Side-chain changes in a nanobody against a Leptospira bacteriophage CI repressor

Target, the bacteriophage CI repressor protein from Leptospira: MQGNKIQISEFMRDRLITLINLLGLNQKEFCESVNISPSRLSEVMNGRTLNLSADAMIDIMRIHRVNANWLLTGEGDIFNPITPLTGKSKAEKIATLESLRQFRKKTLTRETLDIIERKPESVELIKLLLKVDTEKYPQLKTILKSFVQTG

Starting nanobody (VHH), numbered sequentially along the chain: EVQLVESGGGVVQPGGSLRLSCAASGFISKILASYWYRQAAGIERELIASINPKGIFEYADSVKGRFTISRDNSENTMYLQMNSLRAEDTGLYYCVKYVLRKGSKRPVYEVWGQGTLVTVSS

The predicted pose of the binder on its target:
């Protein structure tokens, strides 16, 4: 039963919540199964960090047969189809590296969204900045720096 | 210690059906996933079906639509219903479970059954 393809998520936190639910595990069991500390998982779940380490993600993929593209980027099926993977380890490693690069791009987007959530008033300023010619951005940076307090 | 015992193998004509069983016994903490593998002579073992604690299942393309994995939670027993059997389905069928053992430095381990032979011949 794999008709429940999960929507692409920008955040690893959301994908991990989905994965743990689909595995039928609680968070403690999940951490034990992939040998990561509960505190490390909690940091991702509460947004203090954006990603698990590459080693943790490899363990998730190996132990639970999770699709690397989905875990790293949110695209594709959550679980690997049952197919022979013999002789594909090199290609799988290359795909994993490309997926890690895409994941880092999404991480930068997440940091921007976090800033907007903390300071929603900044949205109007961002809209104004988008209307300003980029050649004037150095002048704007100088002006904005004059308002930044130094300690 | 978890032990797995398969049963239900036998000789059947092409187009026939068999139902394999995998009974788990012993101390069982948490089963992470359960699998059926098969091995024909001279070939590497092939993963053909899986089921997890949530009841999510997956099949190899070679058996989709013909084989059905299921389980009986009250009996710690997993089944593989095999229909429309073909000569190429002949082989030794294993059940395999990934088990979580609390307090171990190697908390996930595989348990394999002894296998049950399926022969499909005209």
């Amino acid at each position: 039963m794999q008709g429940n393809k999960i929507q692409i998520s920008e955040f690893m936190r959301d994908r991990l919540i989905t994965l743990i639910n689909l595995l039928g595990l609680n968070q403690k069991e999940f951490c034990e199964s992939v040998n990561i500390s509960p505190s490390r998982l909690s940091e991702v779940m509460n947004g203090r960090t954006l990603n698990l380490s590459a080693d943790a993600m490899i363990d998730i993929m190996r132990i639970h047969r999770v699709n690397a593209n989905w875990l790293l980027t949110g695209e594709g099926d959550i679980f690997n189809p049952i197919t022979p993977l013999t002789g594909k380890s090199k290609a799988e490693k290359i795909a994993t590296l490309e997926s890690l690069r895409q994941f880092r791009k999404k991480t930068l987007t997440r940091e921007t969204l976090d800033i907007i959530e903390r300071k929603p008033e900044s949205v109007e300023l961002i809209k104004l900045l988008l209307k300003v010619d980029t050649e004037k951005y150095p002048q704007l940076k100088t002006i904005l720096k004059s308002f930044v307090q130094t300690g | 210690e978890v032990q797995l015992v398969e049963s239900g193998g036998g000789v059947v004509q092409p187009g026939g059906s068999l139902r394999l069983s995998c009974a788990a016994s012993g101390f069982i903490s948490k089963i992470l996933a359960s699998y059926w593998y098969r091995q024909a002579a001279g070939i590497e073992r092939e993963l053909i079906a899986s089921i997890n604690p949530k009841g999510i299942f997956e099949y190899a393309d070679s058996v989709k639509g013909r084989f059905t994995i299921s389980r009986d939670n009250s009996e710690n027993t997993m089944y593989l219903q095999m229909n429309s059997l073909r000569a190429e389905d002949t082989g030794l069928y294993y059940c395999v479970k990934y088990v979580l053992r609390k307090g171990s430095k190697r908390p996930v381990y595989e348990v394999w059954g002894q296998g049950t032979l399926v022969t499909v011949s005209s």

All structures and outcomes here came from computation, and none reflects a measured affinity.

1. N52L, in CDR2, was computed to be unfavorable relative to the starting design, which served as the first template. The asparagine had hydrogen-bonded to the backbone of target L22, whereas the leucine variant could not be placed reliably on the target. Leucine is similar in size but lacks the amide, so the missing bond was a plausible cause.

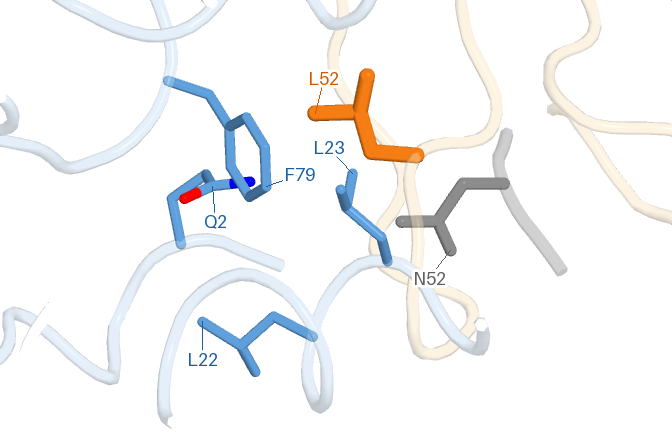
N52L overlaid on the template's pose, with the old side chain gray, the new one orange, and target L22, L23 and F79 blue. In every panel, a dashed line is a polar contact in that particular model; the text follows the consensus of the predictions, so the two can differ.

2. E58Q, also in CDR2, was expected to enhance affinity and became the template. Glutamine kept glutamate's contact with target I82 and added a hydrogen bond to the backbone of target N80. An amide can donate to a backbone carbonyl, as a charged carboxylate cannot, which probably suited this loop.

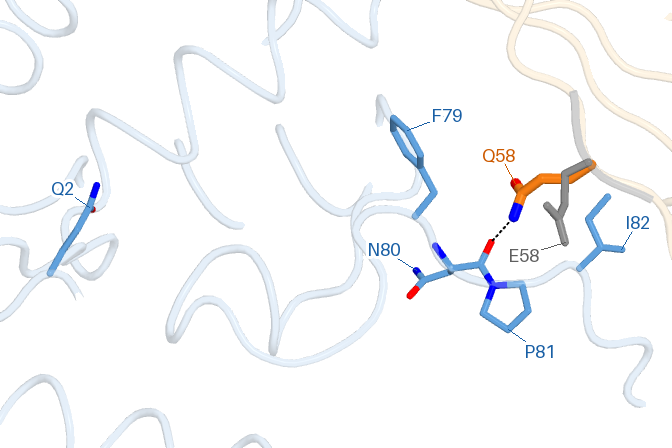
E58Q beside target F79, N80, P81 and I82.

3. S50R and I56F, made together in CDR2, were computed to be unfavorable. Serine had only grazed target I82, while arginine lay against target R65, bringing two positive charges together. At position 56, phenylalanine traded isoleucine's contact with target L22 for one with F79. Either repulsion or altered packing could have been responsible, and neither change was kept.

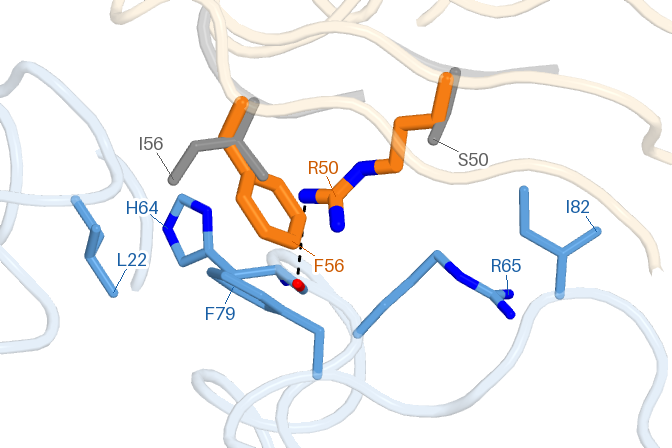
S50R and I56F with target L22, R65, F79 and I82.

4. The CDR3 change V108T was expected to reduce affinity. Valine had rested against target S33 and I63, which threonine hardly reached. The nanobody also shifted, separating its Y35 from target R65 and its P53 from target G24. Since threonine replaces a methyl group with a hydroxyl, this patch appeared to prefer a nonpolar partner.

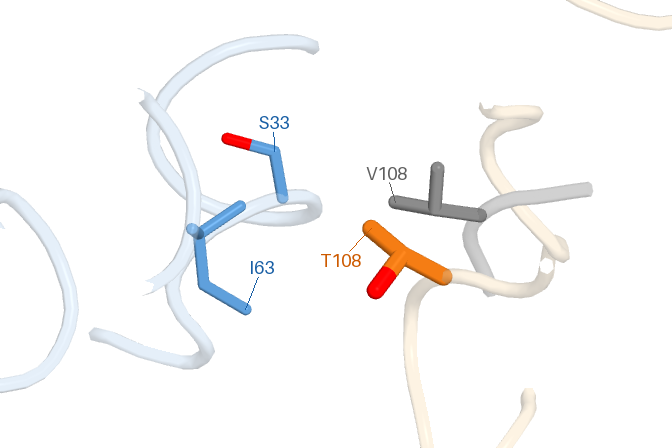
V108T next to target S33 and I63.

5. Pairing N52A with I56Y in CDR2 was computed to be unfavorable. Tyrosine touched target I78 and F79 as well as L22, but alanine gave up the hydrogen bond to the L22 backbone. Nearby, binder K54 exchanged its bond to target N21 for a backbone bond to L22, and binder L32 left target S33. The loss at position 52 may have outweighed the wider aromatic contact, though the pair did not separate the two effects.

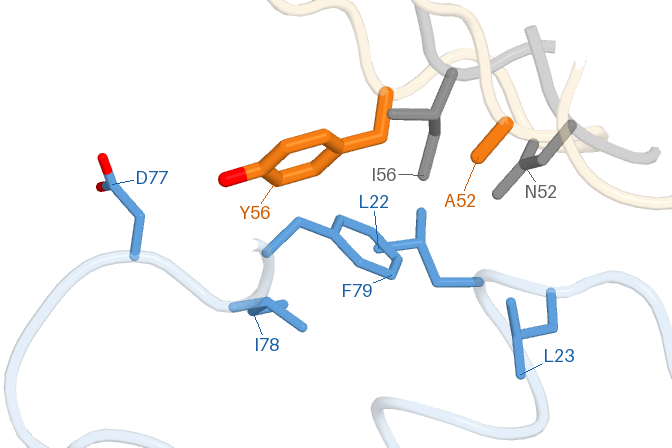
N52A and I56Y among target L22, L23, I78 and F79.

6. With K30E in CDR1, affinity was expected to fall sharply. Lysine had lain against target L25 and E29 and formed a salt bridge with the latter. The variant yielded no dependable binding arrangement, most likely because the charge reversal turned that attraction into repulsion.

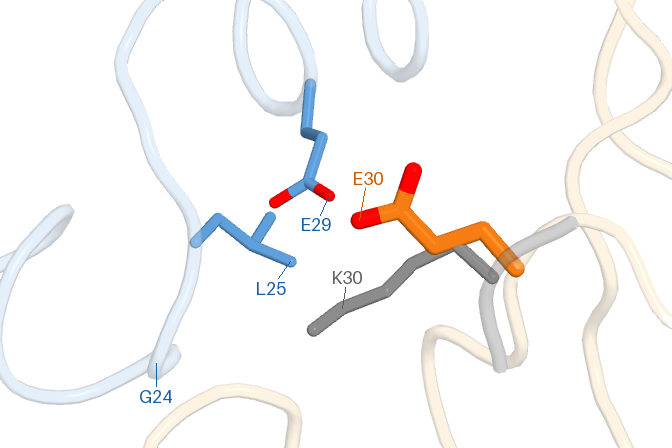
K30E superimposed on the template's pose, near target G24, L25 and E29.

7. I56R, in CDR2, was computed to be strongly unfavorable. Isoleucine had made a hydrophobic contact with target L22, and with arginine the nanobody's placement became uncertain. A long, charged side chain was probably hard to accommodate against this nonpolar surface.

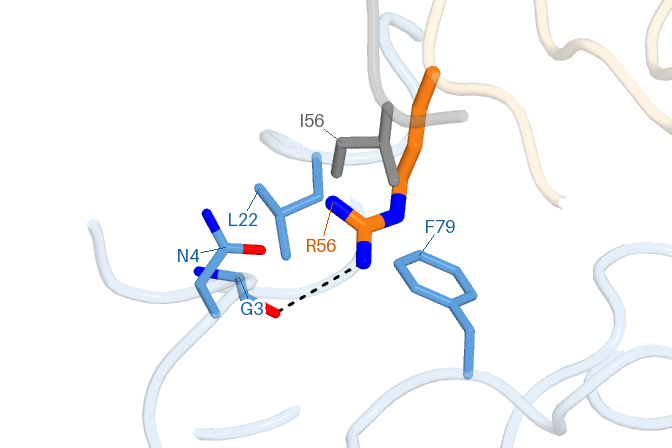
I56R with target G3, N4, L22 and F79.

8. Two CDR3 changes, P107R and V108R, were together expected to reduce affinity greatly. Proline had only brushed target E32, while valine had covered target S33 and I63. No trustworthy complex emerged for the variant. Bulk and charge at the valine site could have explained this, as could losing proline's constraint on the loop.

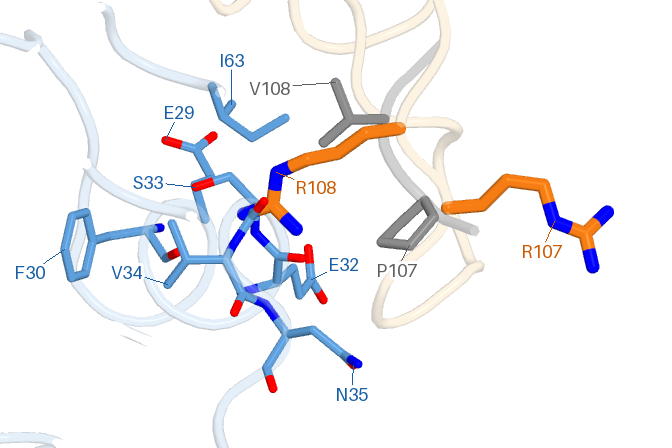
P107R and V108R laid over the template's pose, by target E32, S33 and I63.

9. A33I, in CDR1, was computed to be favorable and joined E58Q in the template. Neither residue contacted the target consistently in this comparison, but the nanobody settled differently. Its K30 gained a hydrogen bond to the backbone of target G24, its framework R45 made a backbone hydrogen bond to target K88, and its L47 met target T86, although its V108 left target I63. The larger side chain may therefore have acted indirectly, by adjusting how the binder sat.

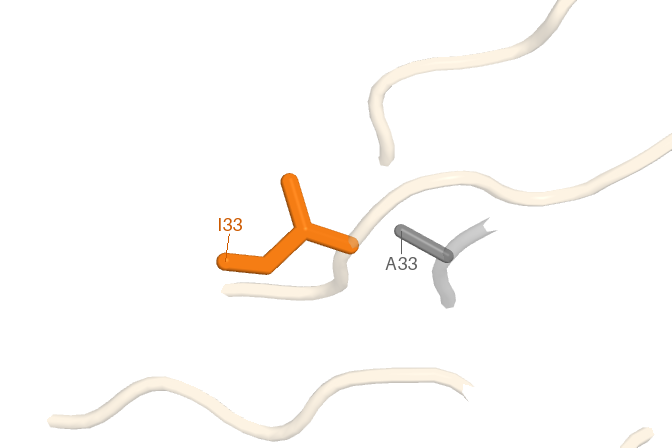
A33I, with no target residue near enough to be drawn.

10. F57T, in CDR2, was expected to leave affinity about the same, and the template kept phenylalanine. Neither side chain had a lasting contact with the target, which probably explained the tolerance for such different chemistry.

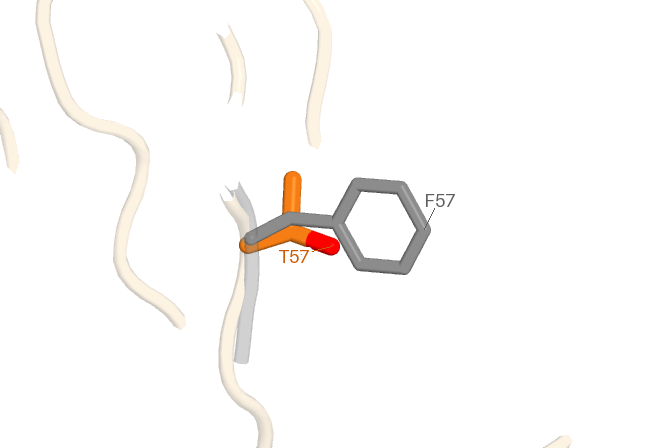
F57T, with no target residue within drawing range.

11. The CDR2 change N52T was computed to be highly unfavorable. Threonine scarcely touched target L22, and the hydrogen bond to that backbone disappeared. Binder R45, L47 and Q58 also lost their respective interactions with target K88, T86 and R65. Polarity alone seemed insufficient here, perhaps because the short, branched threonine lacked asparagine's reach.

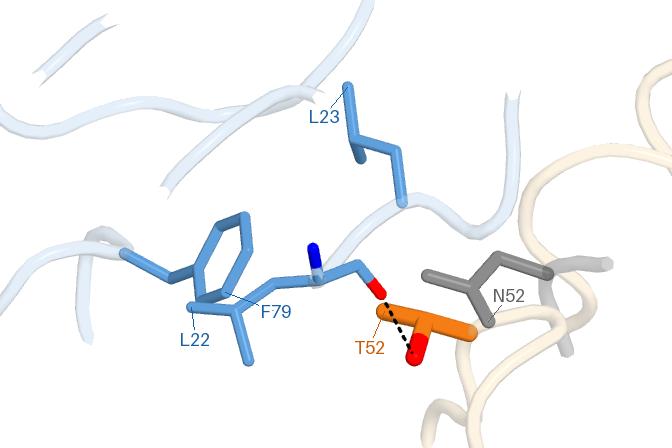
N52T beside target L22, L23 and F79.

12. Y59R in CDR2, combined with Y109E in CDR3, was expected to enhance affinity, and both entered the template. Position 59 only skimmed target I82 before and after, and position 109 had no stable target contact in either form. Framework E44 of the binder gained a contact with target E92, but the contacts did not explain the improvement, and neither change could be credited alone.

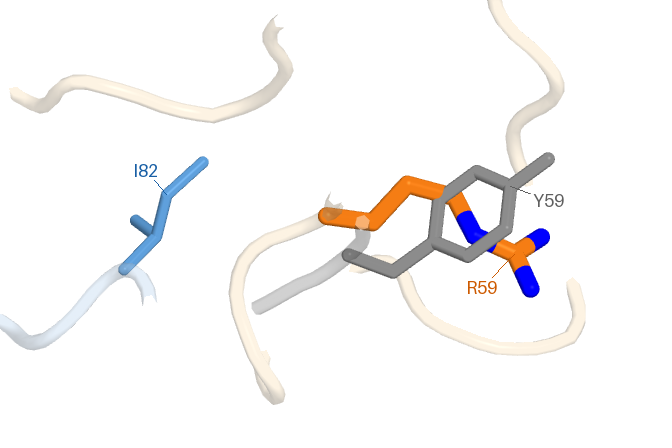
Y59R near target I82.

13. N52L, now made on the updated template, was computed to be unfavorable. This time leucine nestled against target L23 and F79, in place of asparagine's bond to the L22 backbone. Binder K54 gained a bond to the backbone of target N21, while binder L32 and P53 lost contact with target S33 and G24, respectively. The added hydrophobic packing apparently could not replace the amide.

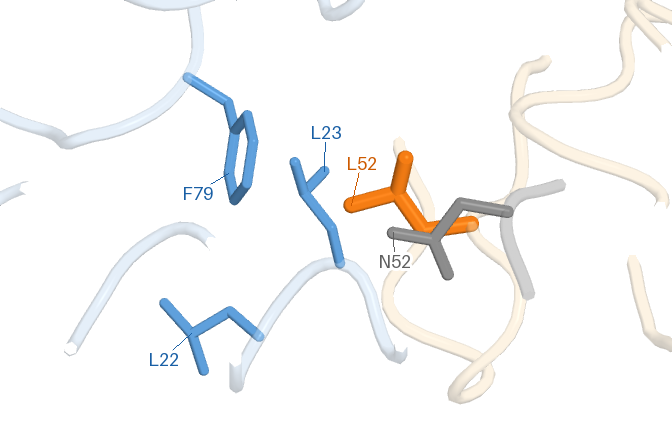
N52L with target L22, L23 and F79.

14. A large reduction in affinity was expected from L32Q, in CDR1. Leucine had sat against target L25 and S33, and the glutamine variant could not be positioned with confidence. Burying an amide where two leucines had met was probably costly.

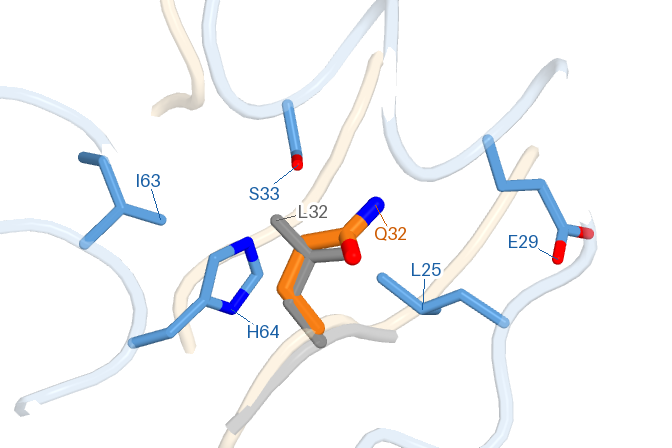
L32Q overlaid on the template's pose, near target L25, E29, S33 and I63.

15. Q58I, in CDR2, was computed to be markedly unfavorable. Isoleucine contacted target F79, P81 and I82 but could not reproduce glutamine's hydrogen bonds to target R65 and the N80 backbone. Farther away, binder R45 lost its bond to target K88 and its salt bridge with target E92. Despite the nonpolar neighbors, this position appeared to depend on hydrogen bonding.

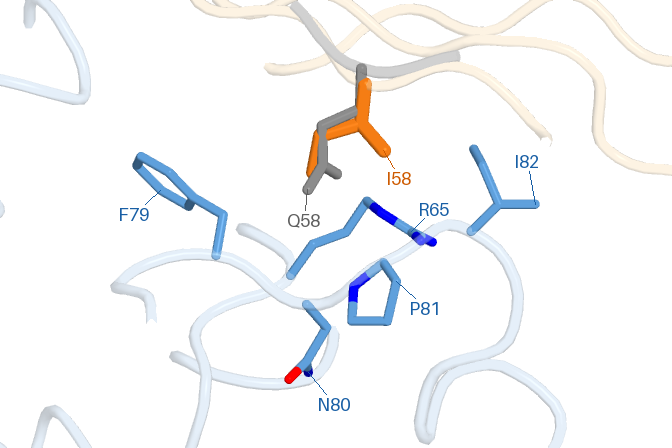
Q58I among target R65, F79, N80, P81 and I82.

The best design was variant 12, which carried A33I, E58Q, Y59R and Y109E and was computed to be far more favorable than the start.

Final nanobody: EVQLVESGGGVVQPGGSLRLSCAASGFISKILISYWYRQAAGIERELIASINPKGIFQRADSVKGRFTISRDNSENTMYLQMNSLRAEDTGLYYCVKYVLRKGSKRPVEEVWGQGTLVTVSS

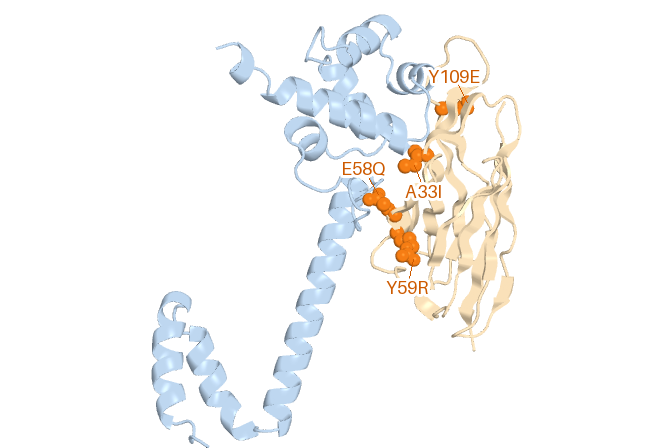
The whole final complex, with the target pale blue, the binder pale orange, and side chains that differ from the start as orange spheres.

For this target, the predictions favored CDR2 amides able to bond to loop backbone: binder N52 for target L22, and binder Q58 for target N80, with a further bond to R65. They also favored nonpolar side chains at binder L32, I56 and V108, facing target L25, L22 and I63, respectively, and a positive charge at binder K30 near target E29. The framework extended the modelled interface, with binder R45 reaching target G87, K88 and E92, and binder L47 lying on target I82 and T86, though neither was varied. Isoleucine was preferred to alanine at binder position 33 and touched target R65 in the final model, while binder R59 and E109 were supported only as a pair.

The predictions argued against replacing either amide with a hydrophobic or shorter side chain, putting polar or charged groups at the nonpolar sites, and placing an acid opposite target E29. Less certainly, they also disfavored an arginine beside target R65.